The target is an HTH iclR-type domain-containing protein from Clostridium botulinum.

Target sequence: MVCIPNIYIKNFDNEYRVFFSSNFIKRYKLKPNLIDFLEFFIPIQLQKGIDEWVILKLERTAEKLNIPRPSLSRYLKQLEDANLLIHEDFRSTLWKINLNINIFID

Starting minibinder: QLLSAEERAAKAAAIADAGLRHFTSRSEQRAFLLMLLELAEEYRKIYPKYPMYAKQYEVVKGYLEAFEEEGEEEEEEQ

A model of the two together, with the target as the first chain:
């Protein structure tokens, strides 16, 4: 039985691009802002290395994304609660993608 | 929302451009644009009330239409 991929990743010129299947979006009830955040975060994860901790400093990251810091905190909590992201510790700046999700890299 | 409709549309255009630069055969380029269009349609269908996904779809559709028109012009010149 062939497994249907949930996340499509294309690496053009050593830059990762991410697309989500409708099944993935529906399964995790991802609203547009969470879709946009994951499309930002997953390439960073992949450049760092799968299963490696990524440093997310809230103030700097919120400034980079042009959003209020409380919104970024809310997105991270929502993704952690959905088991899409792993937080090293509640005081930590270290986050990573949960490897239990299906990822297809082409 | 993290991205405006314009920003998301620009991102979709950049992805289409990158794929067209990456693939060297017309067959692969067409397959890539068709895949992007299918994905953009899936986003639009899930959230039909969000104009950013409709705009993204129209951008990708425009790339495919221009791609097919370029092929037709090359045939006419031959």

No experiment backs the structures or binding outcomes given here; all are computed predictions.

In simulations of the complex, the Leu2Asp mutant was predicted to bind less favorably than the starting design, which served as the current lead. The binder's Leu2, in the opening loop, had rested against target Asn33, Asp36, Phe37, Leu65, Ile67 and Tyr75. The mutant could not be placed reliably, perhaps because a carboxylate is poorly suited to a largely hydrophobic patch with an acidic neighbor.

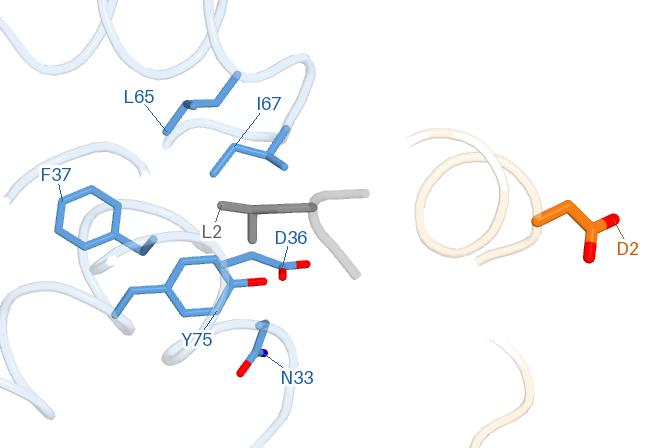
Leu2Asp overlaid on the earlier pose near target Phe37, Leu65 and Ile67, with the old side chain gray, the new one orange and target residues blue. In every panel, a dashed line is a polar contact in that particular model; the text goes by what most predictions agree on, which may be fewer bonds.

For Lys11Arg + Ile15Met, predicted binding was about steady, and the current lead was kept. In the binder's first helix, Arg11 preserved the salt bridge to target Glu39, while Met15 touched target Phe19 but lost the contact with Arg17. Binder Met35 also reached Phe19, and binder Tyr43 lost its hydrogen bond to Glu39. These gains and losses may have canceled out.

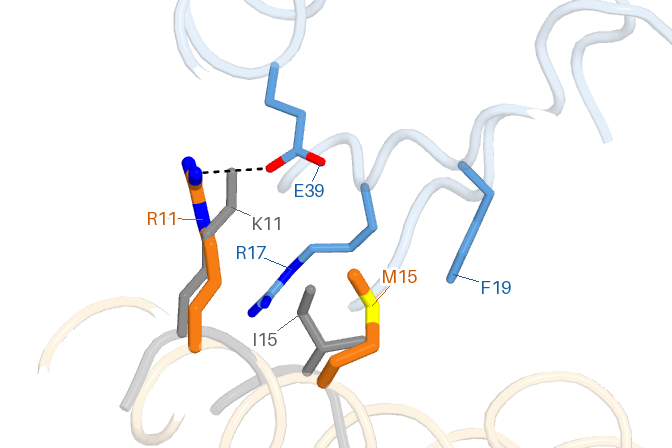
Lys11Arg + Ile15Met with target Arg17, Phe19 and Glu39.

With Leu2Ile + Arg8Leu, interaction with the target was predicted to be disfavored. Binder position 2 stayed hydrophobic, but Arg8, in the first helix, had formed salt bridges with target Asp36 and Glu39 that leucine cannot make. No dependable pose emerged. The lost charge was a plausible cause, although the swaps were not separated.

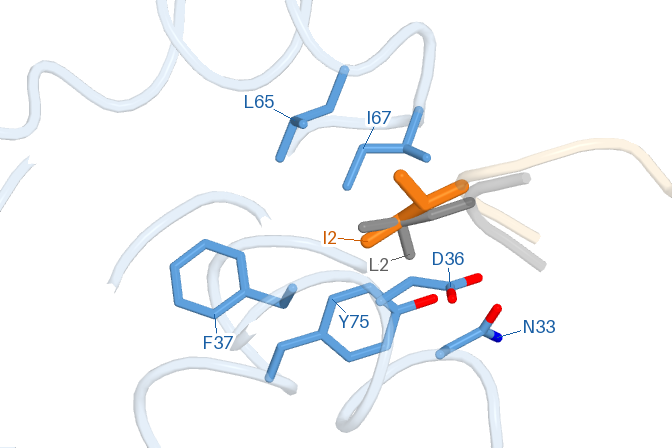
Leu2Ile with target Asp36, Phe37, Leu65 and Ile67.

The Glu42Tyr mutant was computed to bind far less favorably than the current lead. Glu42, in the binder's second helix, had lain against target Ser22 and hydrogen-bonded to its backbone. A bulky ring may have fitted badly in this polar spot, though the mutant's placement was too uncertain to confirm that.

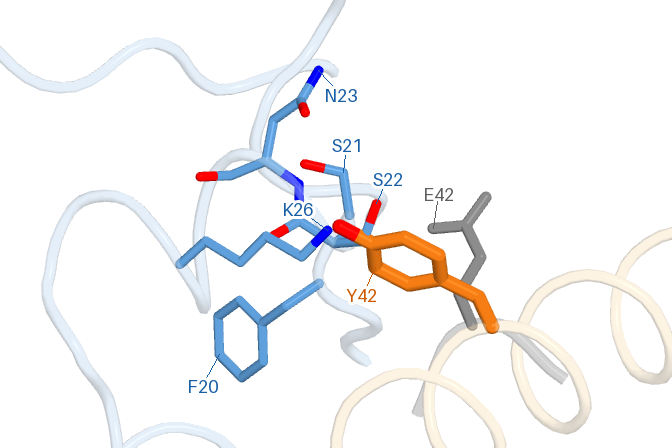
Glu42Tyr overlaid on the earlier pose near target Ser21, Ser22 and Asn23.

For Leu2Phe + Arg8Gln, predicted binding was lower. Phenylalanine brought a larger side chain to the target patch around Phe37, and glutamine, though polar, lacked the charge that had paired with target Asp36 and Glu39. Either could have contributed, and the model gave no trustworthy arrangement to tell them apart.

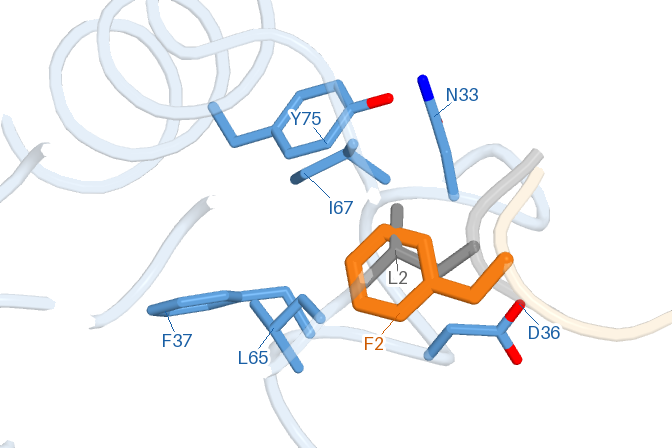
Leu2Phe with target Phe37, Leu65, Ile67 and Tyr75.

Under Tyr53Gln, the interaction was expected to be strongly disfavored. Tyr53, in the binder's third helix, had leaned on target Pro32, and without it the binding position became uncertain. Aromatic rings stack well against proline, so glutamine was probably a poor substitute for that flat surface.

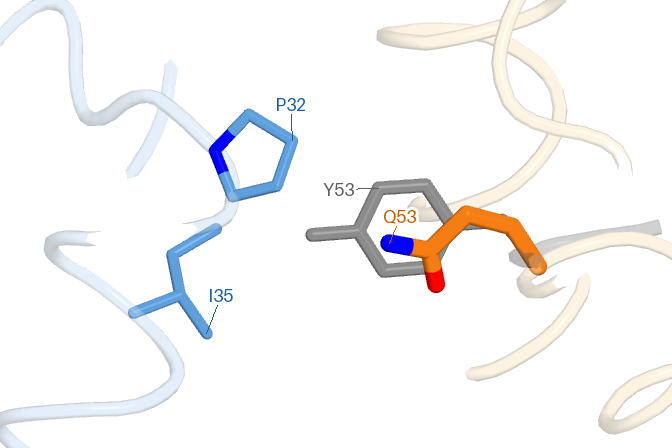
Tyr53Gln with target Pro32 and Ile35.

Simulations predicted that Arg8Gly + Gly19Lys would bind far less favorably than the current lead, and gave no reliable pose. Both swaps lay in the binder's first helix. Glycine removed the side chain that bridged to target Asp36 and Glu39 and may have loosened the helix. Lysine added bulk where Gly19 had only grazed target Phe12.

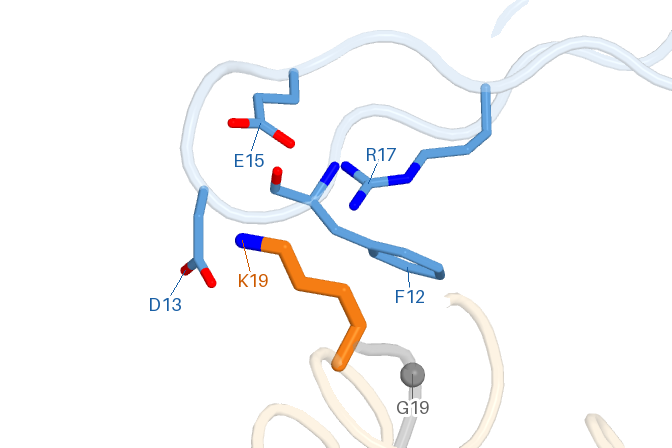
Gly19Lys overlaid on the earlier pose near target Phe12, Asp13, Glu15 and Arg17.

For Arg8Val + Gly19Leu, predicted binding was much lower, and the complex was again poorly defined. Valine could not replace the salt bridges to target Asp36 and Glu39, and hydrophobic leucine near target Phe12 did not rescue the design. Binder position 19 may have had little room, but both of its swaps were confounded by the loss of Arg8.

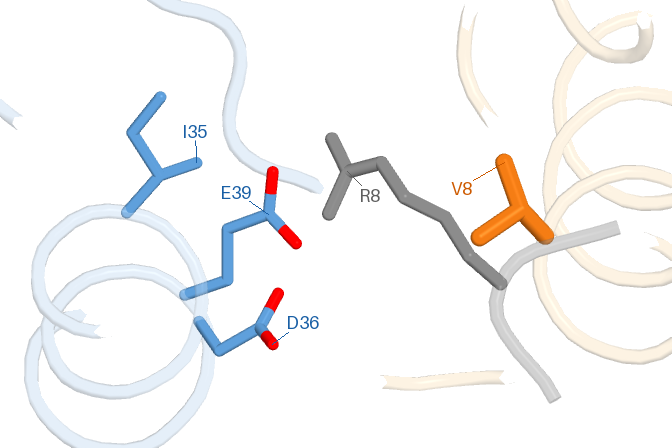
Arg8Val with target Ile35, Asp36 and Glu39.

With Leu3Lys + Tyr43Glu, the modelled interaction was heavily disfavored. The binder's loop residue Leu3 had touched target Asp36. Its second-helix Tyr43 had contacted target Phe20 and Ile25 and hydrogen-bonded to the Phe20 backbone and to Glu39. Glutamate there might have been repelled by target Glu39, but the paired swaps and unsettled pose left this open.

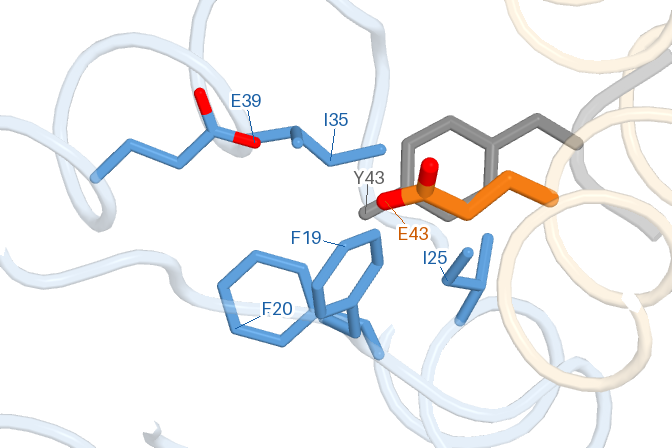
Tyr43Glu with target Phe20, Ile25 and Glu39.

In simulations, Leu39Gln + Tyr53Gly was predicted to bind far less favorably than the current lead and found no convincing position. Glutamine put a polar group where the binder's second-helix Leu39 had met target Tyr8 and Phe19, and glycine removed the ring beside target Pro32. Since a lone swap of Tyr53 had already been costly, the share due to Leu39Gln was unclear.

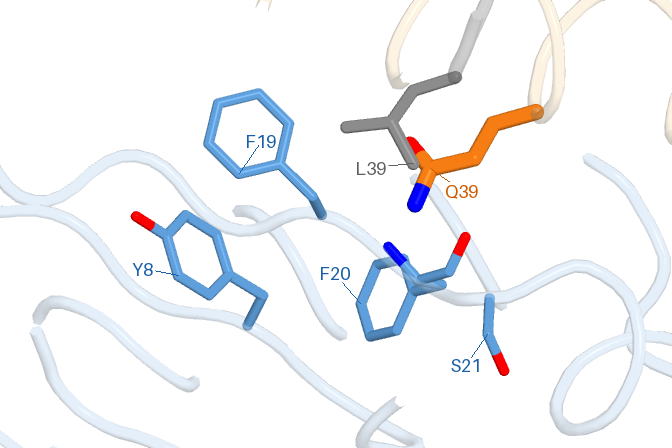
Leu39Gln with target Tyr8, Phe19 and Phe20.

For Leu2Ile + Lys11Leu, predicted binding dropped sharply, and the mutant's pose was doubtful. Isoleucine kept the binder's opening loop hydrophobic, whereas leucine removed the charge that paired Lys11 with target Glu39. Arginine had been tolerated at binder position 11, which suggested, without isolating the effect, that a positive charge mattered there.

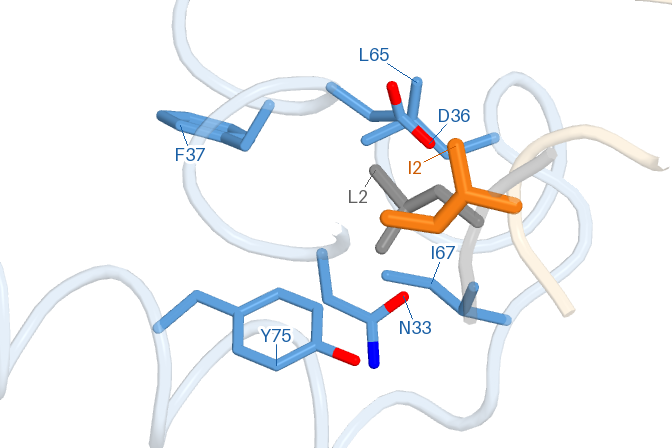
Leu2Ile with target Asn33, Phe37, Ile67 and Tyr75.

Under Tyr50His, interaction was predicted to be strongly favored, and this mutant became the current lead. Tyr50, in the loop between the binder's second and third helices, had rested on target Pro32, which the smaller histidine only brushed. Elsewhere, binder Glu42 gained contact with target Ser21, and binder Lys45 with target Ser22. The second helix may have settled more comfortably, but these contacts did not fully explain so large a gain.

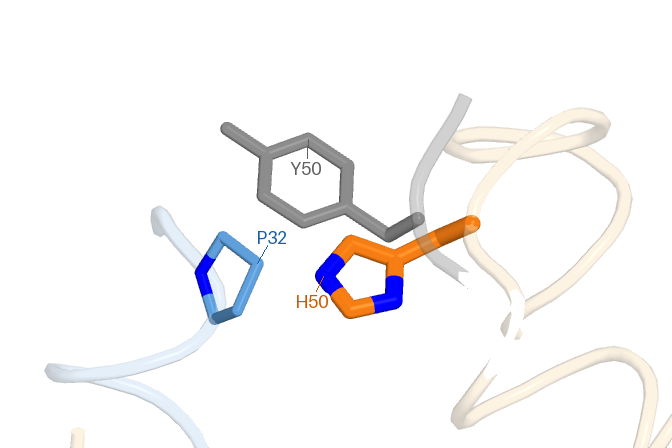
Tyr50His with target Pro32.

Leu2Asp, now combined with His50, was predicted to bind less favorably than the current lead. Asp2 made no lasting contact with the target, giving up the whole patch around Phe37, Leu65 and Ile67. Binder Leu3 also lost its contact and backbone hydrogen bond with target Asp36. The opening loop apparently needed a hydrophobic anchor to stay in place.

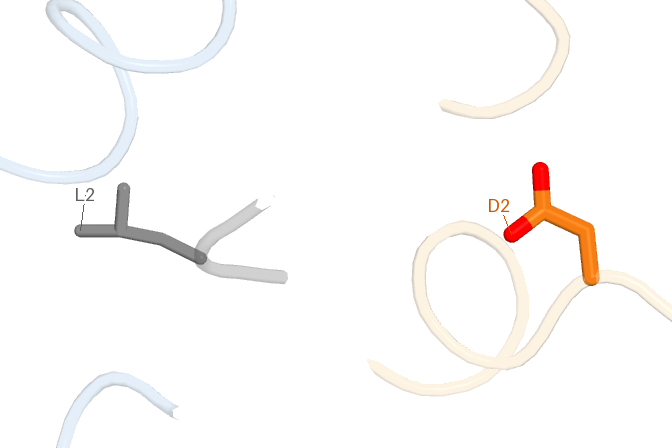
Leu2Asp, with the old binder overlaid on the new pose and no target residue near enough to draw.

For Arg8Tyr + Tyr47Met, predicted binding was much lower. Tyrosine lacked the charge for salt bridges to target Asp36 and Glu39. Binder Tyr47, just past the second helix, had touched target Pro32 and hydrogen-bonded to the backbone of target Leu30, and methionine offered neither a ring nor a hydroxyl. No credible pose was obtained, and either loss could have been responsible.

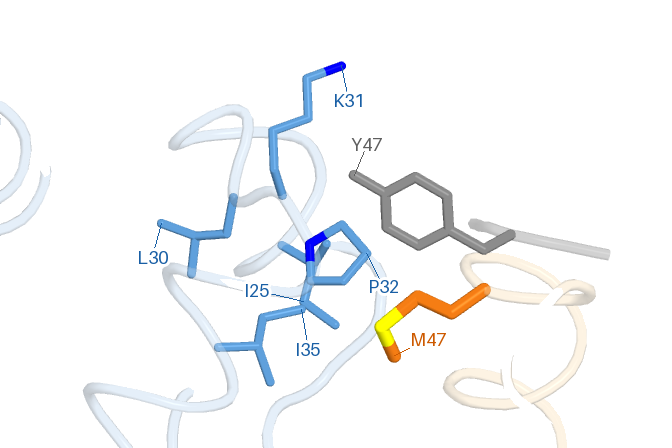
Tyr47Met with target Leu30, Lys31 and Pro32.

With Arg8His + Tyr43Lys, the interaction was expected to be essentially unaffected, and the current lead stayed. His8 replaced the salt bridges with a hydrogen bond to target Asp36. Lys43 still touched target Ile25 but lost the Ile35 contact and the hydrogen bonds to Phe20 and Glu39.

Binder His22 gained contact with target Lys10, and binder Phe32 and Met35 with target Phe19, perhaps offsetting further losses at binder Leu3, Leu39 and Glu42. Neither Arg8 nor Tyr43 was therefore indispensable in this background.

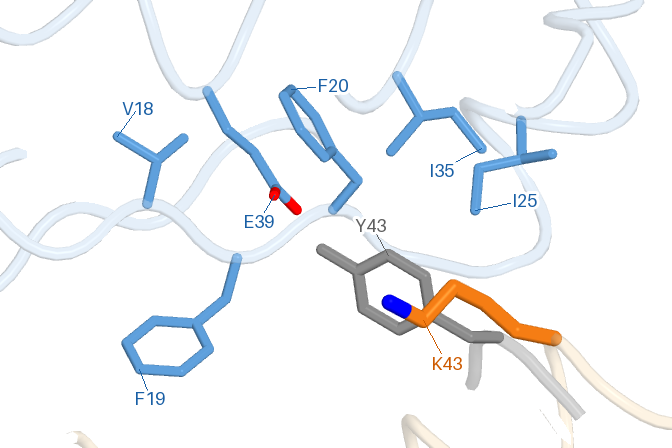
Tyr43Lys with target Phe20, Ile25, Ile35 and Glu39.

In simulations, Leu2Ile + Ile15Thr was predicted to bind far more favorably than the current lead and replaced it. Ile2 held the hydrophobic patch, and its backbone hydrogen-bonded to target Asn33. Thr15 kept the contacts with target Arg17 and Phe19 and added a hydrogen bond to Arg17, plausibly because threonine combines a methyl group with a hydroxyl.

Binder Phe32 and Met35 reached target Phe19, and binder Leu39 traded target Tyr8 for Val2. The binder lost the hydrogen bond from Leu3 to target Asp36 and the contact of Glu42 with target Ser21. Neither swap could be credited alone, but the earlier setbacks with Leu2Ile may have reflected its partner swaps or the different background.

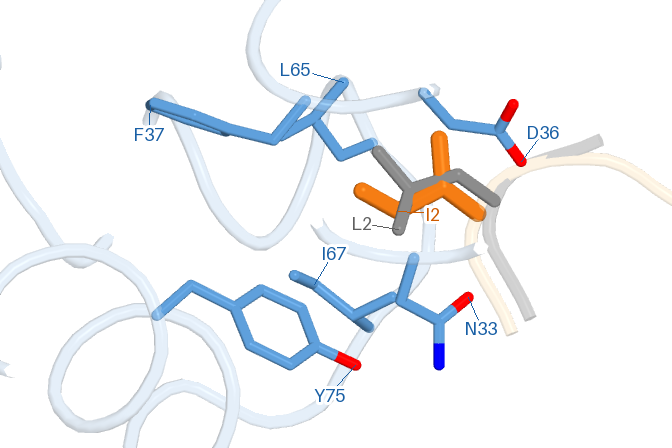
Leu2Ile with target Asn33, Asp36, Phe37, Leu65, Ile67 and Tyr75.

The best design overall carried Leu2Ile + Ile15Thr + Tyr50His. It had a confidently modelled interface and was predicted to bind far better than the start.

Final sequence: QILSAEERAAKAAATADAGLRHFTSRSEQRAFLLMLLELAEEYRKIYPKHPMYAKQYEVVKGYLEAFEEEGEEEEEEQ

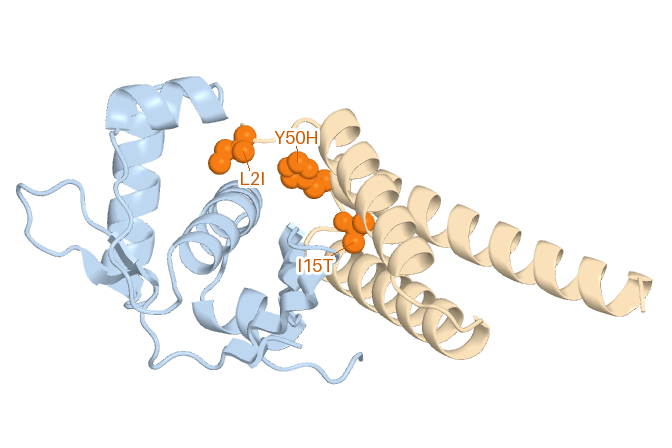
The whole final complex, with the target pale blue, the binder pale orange and the changed side chains as orange spheres.

The predictions favored an aliphatic anchor at binder position 2, against target Phe37, Leu65, Ile67 and Tyr75. They also favored positive side chains at binder positions 8 and 11, facing target Asp36 and Glu39, although histidine at 8 was tolerated alongside Lys43. Threonine at binder position 15, tested only with Ile2, suited target Arg17 and Phe19. Binder Phe23, Phe32, Met35, Leu36 and Leu39 supplied hydrophobic cover around target Phe12 and Phe19.

Farther along, the models favored binder Glu42 beside target Ser22 and rings around target Pro32, with tyrosine at binder positions 47 and 53 and the smaller histidine at 50. The clearest things to avoid, each seen in a single swap, were aspartate at binder position 2, tyrosine at 42 and glutamine at 53. Paired swaps gave weaker warnings against nonpolar residues at 8 or 11, bulk at 19 and an acid at 43.